# Mutating a minibinder against an HxlR family transcriptional regulator

Target, an HxlR family transcriptional regulator: MQSAAGPGVLADCPTRLAVDIISDKWAVLVLFGLRDEPLRHGQIVDLVGGVSRKVLTQTLRRLQRYGLVERHAHAPRQVEYGLTELGRTLVEPIEVLTDWAREHGAAVAAFQESAGT

Starting minibinder: SSELYEALKALFRAYKEYVEENGVDEKLRDAFYEAAGAMLKELVEQGLSEEEKRELVKLFVATGMSEDDFQSMLDYYQMDENINALMDLFEEAQ

Modelled complex:
């Protein structure tokens, strides 16, 4: 996809797609949680923490529609979710963002507290 | 159909009687859930009342099926439009 003509160039570019994906914390956490191996739905709920079964189901469907996660349906009681080849390409970008947050998160929190007045 | 609905209930009764007499056999349990799951999918696609959905879900719960296994079964049959409602009924029946 080539850059859009005229005003609003970022609205139609690959950057907006990336933002749509990474701005959903559940999507990011699920993608990262699946980095090592495919997992069952309940295992993902436990690993991610704080996500409901319903929200995880909706998140997985969205990630499947993006081609980032695939369902491995071996038998009715043997369904797992894993990263596609495309989905795996997002693991490193997520790690980079995580590292930034680890290094700078306290500074961000300090600004938020000072700005809360 | 109502015939399929009654057939599924009969399947649950037959399975319950078998287990009571013979104990749980994992291969038979797997085959039972595969058949029962497929029948549930067909019935949901044909349309079930909320009462009928609740009744059938209670039967799955009564067999000792875990919540995670029920979720897995619904995912396997790609019951996307019904999965949250059926899971809510499962949680209610536990």
């Amino acid at each position: 996809m080539q850059s859009a003509a005229g005003p609003g160039v970022l609205a139609d570019c690959p950057t907006r797609l990336a933002v749509d994906i990474i701005s959903d914390k559940w999507a990011v956490l699920v993608l990262f949680g699946l980095r090592d191996e495919p997992l069952r739905h309940g295992q993902i709920v436990d690993l991610v923490g704080g996500v409901s079964r319903k929200v995880l189901t909706q998140t997985l469907r969205r990630l499947q529609r993006y081609g980032l996660v695939e369902r491995h349906a071996h038998a009715p009681r043997q369904v797992e979710y894993g990263l596609t080849e495309l989905g795996r390409t997002l693991v490193e970008p997520i790690e980079v963002l995580t590292d930034w947050a680890r290094e700078h998160g306290a500074a961000v929190a300090a600004f938020q507290e000072s700005a809360g007045t | 159909s109502s015939e399929l609905y009654e057939a599924l209930k009969a399947l649950f009764r037959a399975y319950k009687e078998y287990v009571e007499e013979n104990g749980v056999d994992e291969k038979l349990r797997d085959a039972f859930y595969e058949a029962a799951g497929a029948m549930l999918k067909e019935l949901v696609e044909q349309g079930l009342s909320e009462e009928e959905k609740r009744e059938l879900v209670k039967l799955f719960v009564a067999t000792g099926m875990s919540e995670d296994d029920f979720q897995s079964m619904l995912d396997y049959y790609q019951m996307d439009e019904n999965i949250n409602a059926l899971m809510d009924l499962f949680e209610e029946a536990q």

Every structure and outcome here was a computational prediction, and none was measured at the bench.

## 1. Q71Y/N84P

Consider Q71Y/N84P, which tended to worsen predicted binding. In binder helix 4, Tyr71 hydrogen-bonded to the target's His41 and Thr57 but gave up the glutamine's packing against Arg53. In helix 5, Pro84 lost the asparagine's contact with target Lys54, and proline can also strain a helix. Either mutation could have been responsible. The starting design remained the incumbent.

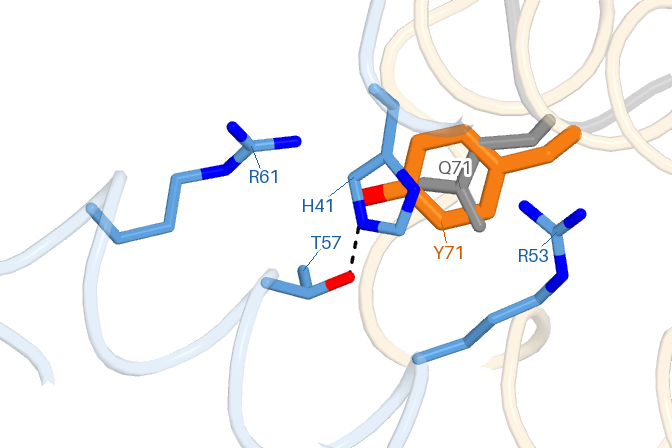
Q71Y near target His41, Arg53, Thr57 and Arg61, with the old side chain gray, the new one orange and target residues blue. Dashes in these pictures mark polar contacts in a single prediction; a bond that most other predictions lack is treated as absent in the text.

## 2. Q78E

The Q78E variant was assessed next, and its predicted binding was stronger than the incumbent's. Gln78, in a binder loop, had only grazed target Arg71, whereas the similarly sized but negative glutamate formed a salt bridge with it. That pairing probably supplied the gain, although contacts also shifted around binder Asp68 and Gln71. Q78E was carried forward.

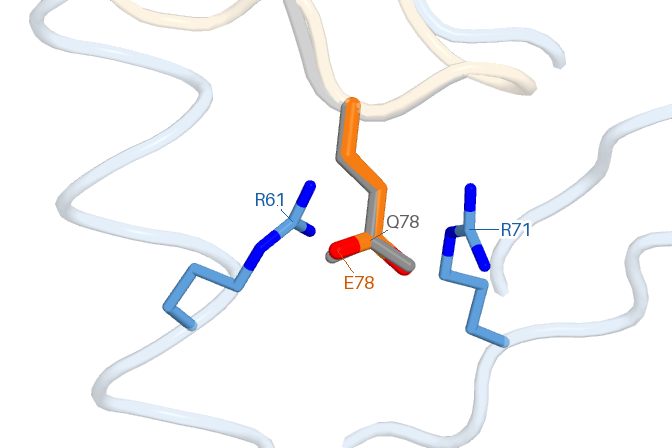
Q78E near target Arg61 and Arg71, with the old binder overlaid on the new pose.

## 3. E34A/E67R/E78Q

Once E34A/E67R/E78Q was introduced, the design was predicted to bind far more weakly. Ala34 in binder helix 2 still rested against target Pro76. However, Arg67 in helix 4 replaced a salt bridge to target Arg53 with a like charge that hardly reached it, and Gln78 undid the bridge to target Arg71. Binder Asp68 also lost its hold on target Arg40. Removing acids opposite so many arginines was the likely problem, and the incumbent stayed.

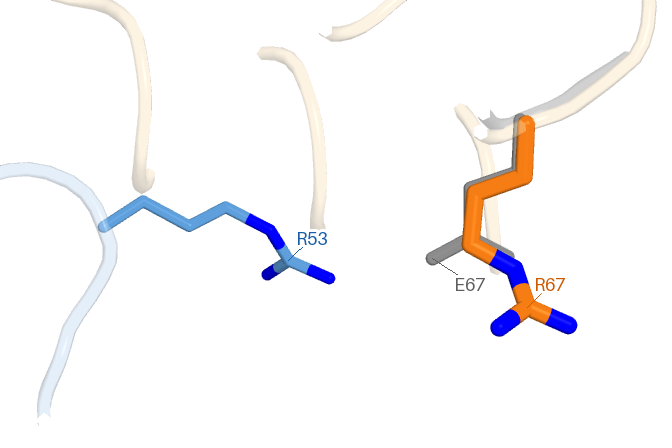
E67R beside target Arg53.

## 4. D80N/E91D

D80N/E91D tended to weaken binding in the prediction. Neutral Asn80, in a binder loop, still touched target Arg61 and hydrogen-bonded to it through the binder backbone, but the aspartate's salt bridge and its packing on target Thr57 were gone. Asp91 in helix 5 preserved the glutamate's bridge to target Arg53. This made position 80 the likelier cause, though it was not tested alone. Neither mutation was kept.

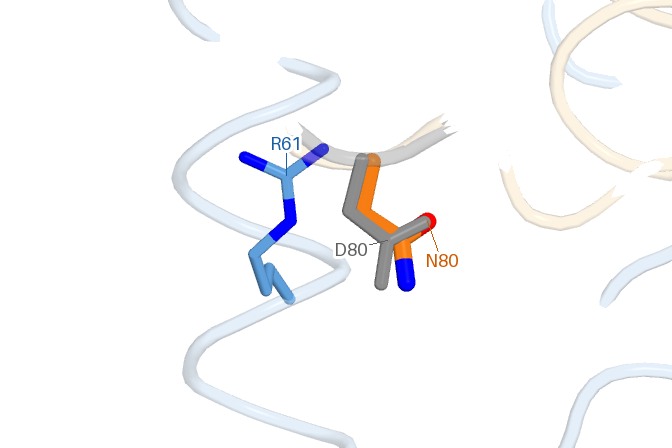
D80N beside target Arg61, with the old binder overlaid on the new pose.

## 5. Q71H/M73I

For Q71H/M73I, modelled binding was far weaker than the incumbent's. Binder Gln71 had hydrogen-bonded to both His41 and Arg53 of the target, while the stiffer histidine engaged only His41. Ile73, also in helix 4, retained the methionine's packing and backbone hydrogen bond with target Pro76. The lost link to Arg53 may have mattered, as may a β-branched residue within the helix, but the contacts did not fully explain so large a drop. The incumbent was unchanged.

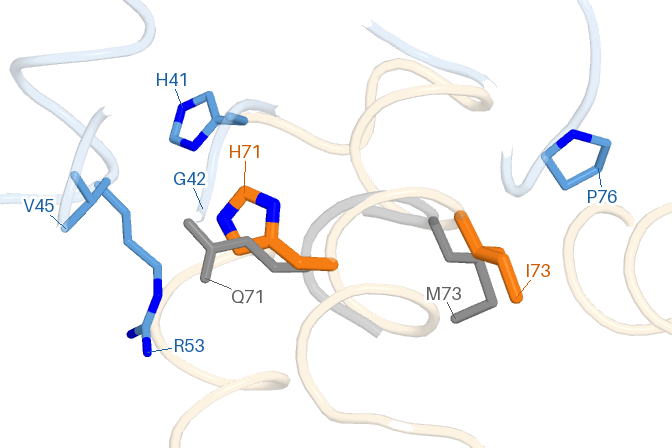
Q71H and M73I with target His41, Gly42, Val45, Arg53 and Pro76.

## 6. D69H/S72W/I83E

With D69H/S72W/I83E in place, predicted binding became far weaker, and the binder could not be placed reliably on the target. Previously, binder Asp69 had bridged target Arg40 and Arg77, Ser72 had hydrogen-bonded to the backbone of target Pro76, and Ile83 had lain against target Arg53 and Lys54. Tryptophan plausibly overfilled the serine's space, but no new contacts could be trusted to confirm this. The variant was dropped.

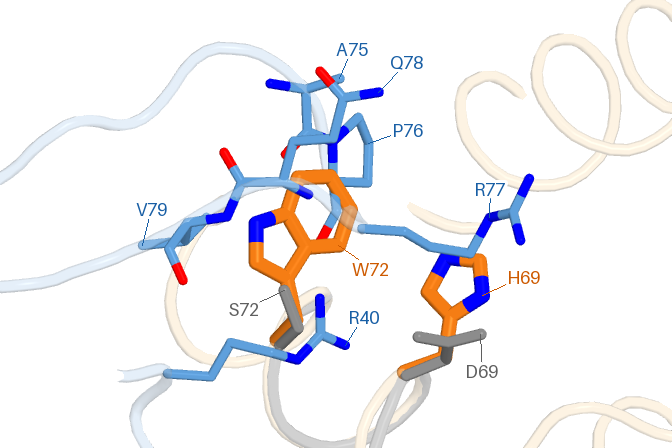
S72W and D69H near target Arg40 and the Ala75 to Val79 stretch, with the variant overlaid on the earlier design's pose.

## 7. R29A/D69N

Consider R29A/D69N, which tended to improve predicted binding. Arg29 in binder helix 2 had sat close to another positive charge, target Arg77. With alanine there, nearby binder Glu26 gained a salt bridge and a backbone hydrogen bond to that arginine. Asn69 in helix 4 gave up two salt bridges but hydrogen-bonded to target Arg40 and still lay against Arg77. Relief of repulsion was an attractive explanation, although the mutations were never separated. Both entered the incumbent.

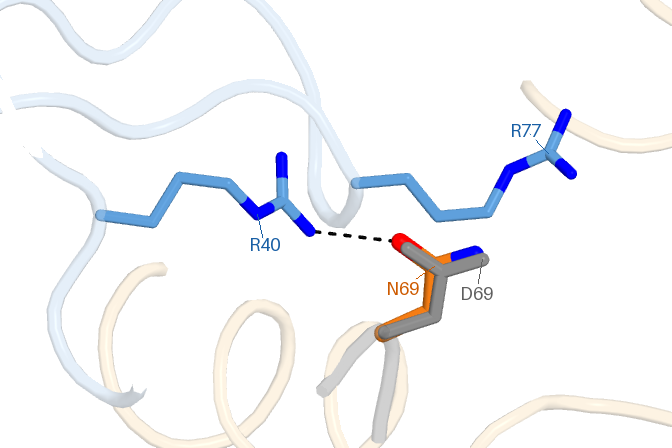
D69N with target Arg40 and Arg77.

## 8. D30L/S72D/E81D

The D30L/S72D/E81D variant had a computed affinity far below the incumbent's. Leu30 in binder helix 2 could not replace the aspartate's salt bridge to target Arg77, and binder Glu26 lost that arginine too. Asp72 traded the serine's hydrogen bond to the target Pro76 backbone for a bridge to target Arg40, while binder Asp68 lost its own bridge there. Asp81 kept the loop's pairing with target Lys54. Suspicion therefore fell on positions 30 and 72, and nothing was carried forward.

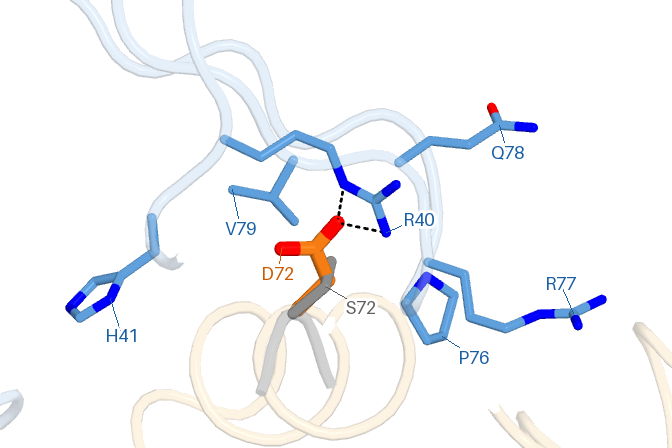
S72D among target Arg40, His41 and Pro76 to Val79.

## 9. M65R/E67F/D75E

Once M65R/E67F/D75E was introduced, predicted binding was neither tighter nor weaker. Arg65, in a binder loop, lost the methionine's contact with target Arg77. Phe67 packed against target Arg53 in place of a salt bridge. Glu75 in helix 4 kept its hydrogen bonds to target Arg71 and Tyr81, but lost the aspartate's bridge to Arg71 while adding packing on that residue and Val79. New packing may have offset the lost charge pairs. The incumbent was retained.

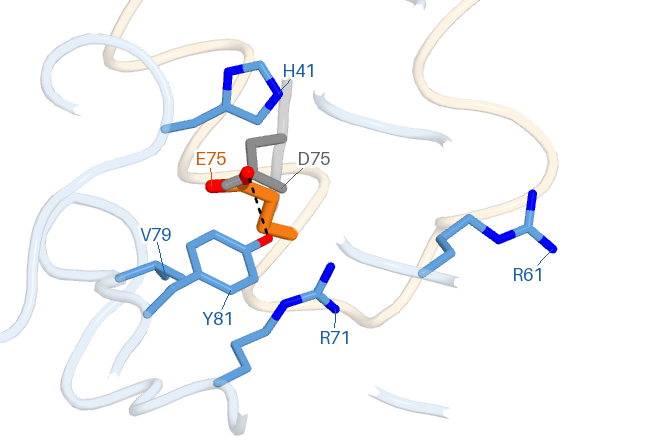
D75E with target His41, Arg61, Arg71, Val79 and Tyr81.

## 10. E17A/Q71N

E17A/Q71N tended to leave predicted binding where it was. Position 17 in binder helix 1 had no lasting target contact with either side chain. Asn71 lost the glutamine's packing on target Arg53 but preserved the hydrogen bonds to both His41 and Arg53. Unlike the rings tried earlier, the shorter amide could apparently still serve both partners. Neither mutation was adopted from this trial.

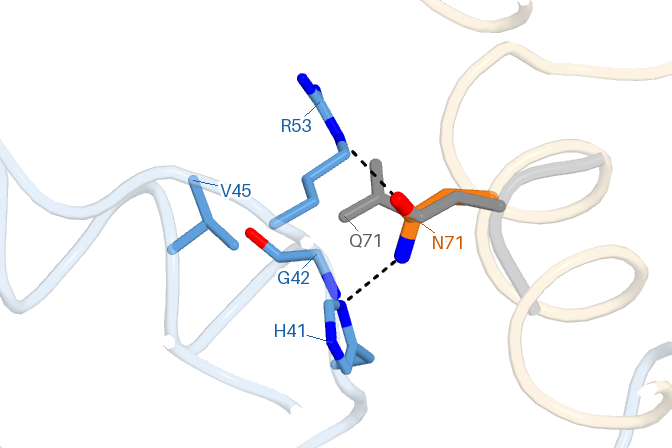
Q71N with target His41, Gly42, Val45 and Arg53.

## 11. A35V/S72N/E78G

Binding of the A35V/S72N/E78G variant was predicted to be far weaker than the incumbent's. Position 35 in binder helix 2 stayed out of the interface. Asn72 hydrogen-bonded to target Arg40 and the Val79 backbone instead of the Pro76 backbone, and neighboring binder Gln71 lost both its hydrogen bonds. Gly78 removed the salt bridge to target Arg71 and the packing on Arg61. Either interface mutation could have been costly, and the incumbent stood.

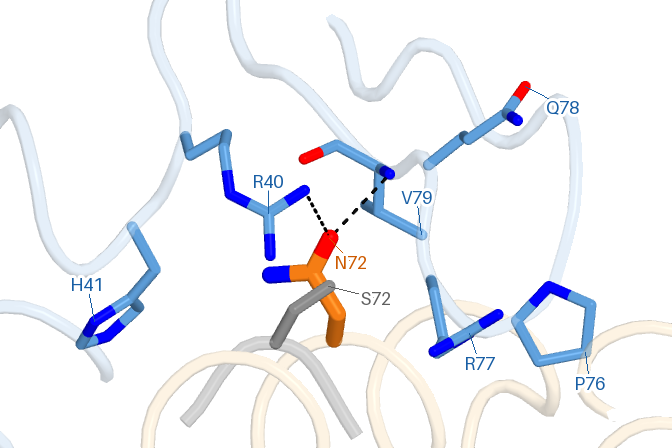
S72N among target Arg40, His41 and Pro76 to Val79.

## 12. Y76V/M87Y

After Y76V/M87Y, the design was expected to bind far more weakly, and no dependable binding arrangement emerged. Tyr76 in binder helix 4 had spread across target Ala73, Ala75, Pro76 and Val79, a nonpolar patch that valine was probably too small to cover. Met87 in helix 5 had lain against target Arg53, where a rigid ring might fit less well. Their separate effects were unknown, and both were discarded.

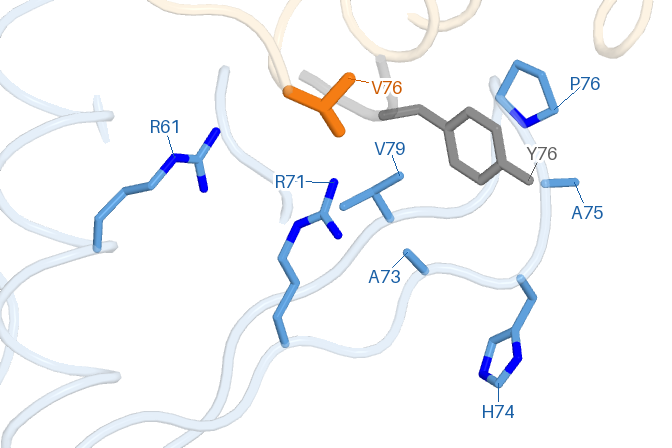
Y76V near target Arg61, Arg71, Ala73 to Pro76 and Val79, with the variant overlaid on the earlier design's pose.

## 13. V44A/Q71N/E91D

Consider V44A/Q71N/E91D, which tended to strengthen predicted binding. Position 44 in binder helix 2 made no stable target contact before or after. Asn71 again held target His41 and Arg53, while Asp91 lost the glutamate's bridge to Arg53. Elsewhere, binder Tyr77 regained packing on target Pro76, and binder Glu78 lost its bridge to target Arg71. These contacts did not explain the gain, especially since Q71N had appeared in a tie and E91D in a loss. All three were carried forward.

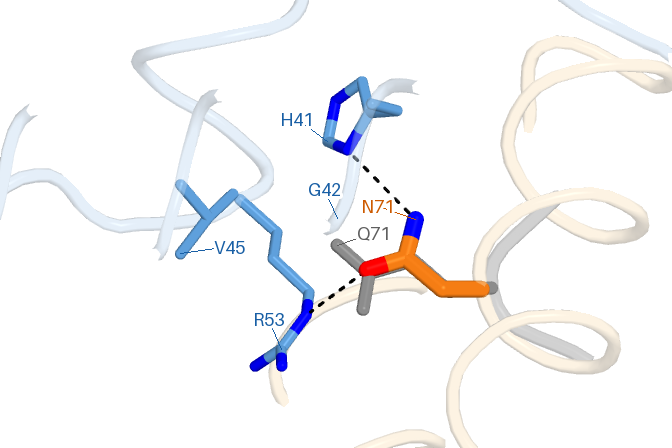
Q71N beside target His41, Gly42, Val45 and Arg53.

## 14. E67P/I83F

For E67P/I83F, computed binding was on par with the incumbent's. Pro67 gave up the salt bridge to target Arg53 and made no lasting contact. Phe83 in binder helix 5 packed against target His41 and Arg53, where isoleucine had touched Arg53 and Lys54. As in trial 9, the acid at 67 appeared dispensable, although the new ring might have compensated for it. The incumbent stayed.

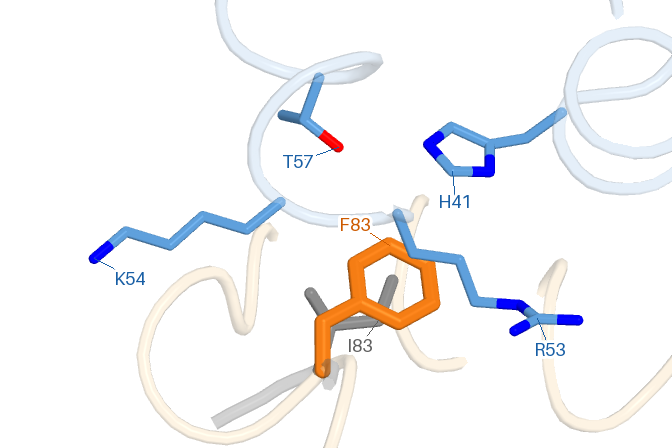
I83F with target His41, Arg53, Lys54 and Thr57.

## 15. Y33E/M87D

Once Y33E/M87D was introduced, modelled binding fell sharply and the binder's position became uncertain. Binder Tyr33 in helix 2 had packed against target Arg77, and binder Met87 against target Arg53. Acids might seem natural partners for both, but arginine also offers an aliphatic stem and a flat face to pack on. Losing that packing, or disturbing the binder's fold, may have outweighed any attraction. Neither mutation was kept.

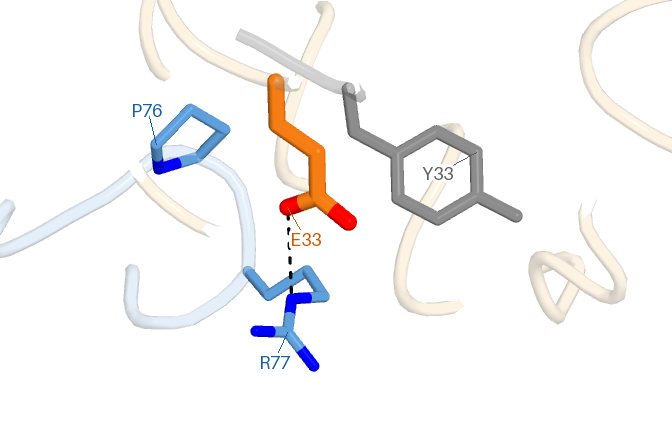
Y33E near target Pro76 and Arg77.

## 16. S72D

S72D alone tended to make predicted binding far worse. Asp72 bridged to target Arg40 but abandoned the serine's hydrogen bond to the target Pro76 backbone and its packing on Arg77. As in trial 8, binder Asp68 lost its own bridge to Arg40, so the new acid seemed merely to displace an existing partner. This single mutation showed that position 72 could account for a large predicted loss by itself. Serine was retained.

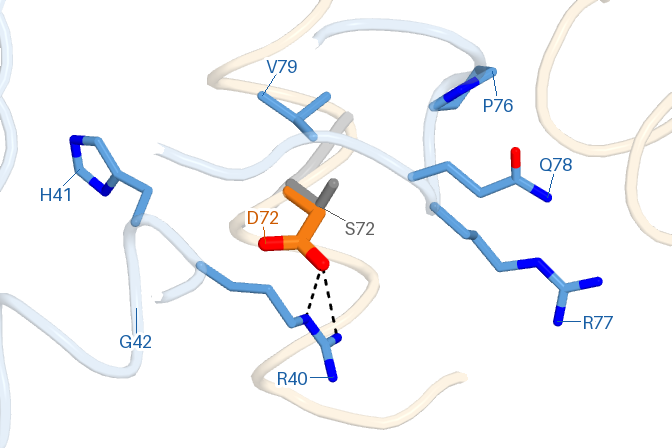
S72D among target Arg40, His41, Gly42 and Pro76 to Val79.

## 17. M73F

The M73F variant was predicted to bind more weakly than the incumbent. Phe73 in binder helix 4 maintained the backbone hydrogen bond with target Pro76 but no longer packed against it. Flexible methionine presumably fitted around the proline better than a rigid ring could. The mutation was not adopted.

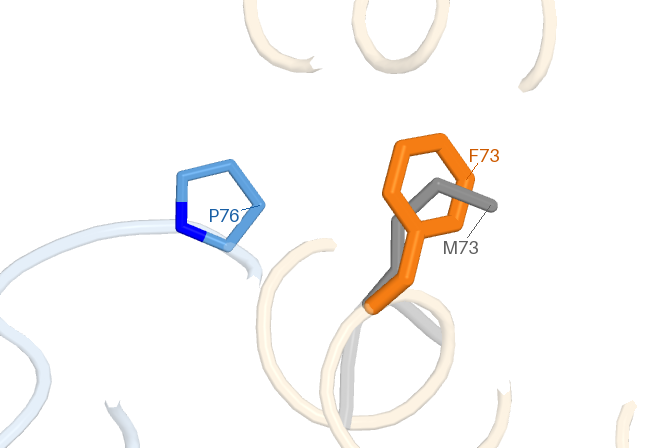
M73F beside target Pro76.

## The best design

The best design came from trial 13 and carried R29A/V44A/D69N/Q71N/Q78E/E91D. Its predicted binding was far stronger than that of the start, and its interface was modelled with confidence.

Final sequence: SSELYEALKALFRAYKEYVEENGVDEKLADAFYEAAGAMLKELAEQGLSEEEKRELVKLFVATGMSEDNFNSMLDYYEMDENINALMDLFDEAQ

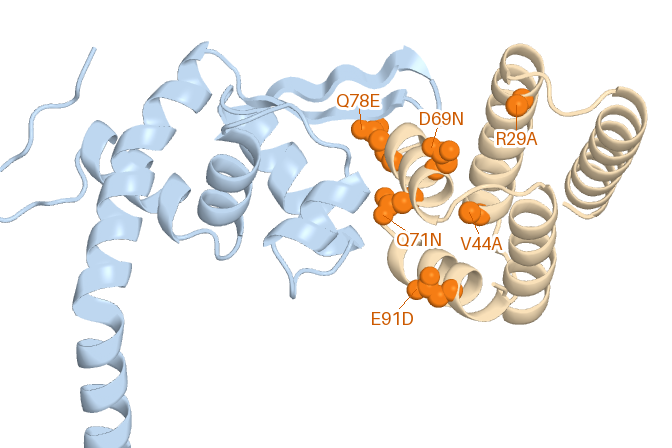
The whole final complex, with the target pale blue, the binder pale orange and side chains that differ from the start as orange spheres.

## What the predictions favored

The predictions favored a binder whose helix 4 fitted closely against the target loop containing Pro76 and Arg77. The clearest preference was for small, neutral Ser72, hydrogen-bonded to the target backbone, as every variant replacing it fared far worse. Beside it, flexible Met73 and aromatic Tyr76 covered nonpolar target surface. At binder position 71, an amide reaching both target His41 and Arg53 was compatible with good predicted binding, whereas rings appeared only in weaker variants.

Around this center, the favored designs set acids against the target's positive charges: binder Glu26 and Asp30 with Arg77, Asp68 with Arg40, Asp75 with Arg71, Asp80 with Arg61 and Glu81 with Lys54. Glutamate at binder position 78 helped on its own, though its salt bridge did not persist in the final model. The acids at 67 and 69 appeared replaceable. Binder Tyr33 and Met87 supplied packing against target arginines, with their importance inferred only from combined mutations.

The predictions argued against placing arginine at binder positions 29 or 67, opposite target arginines, against shrinking Tyr76, and against phenylalanine at 73. They also discouraged adding acids indiscriminately, particularly where the new charge displaced a backbone hydrogen bond or a well-packed side chain.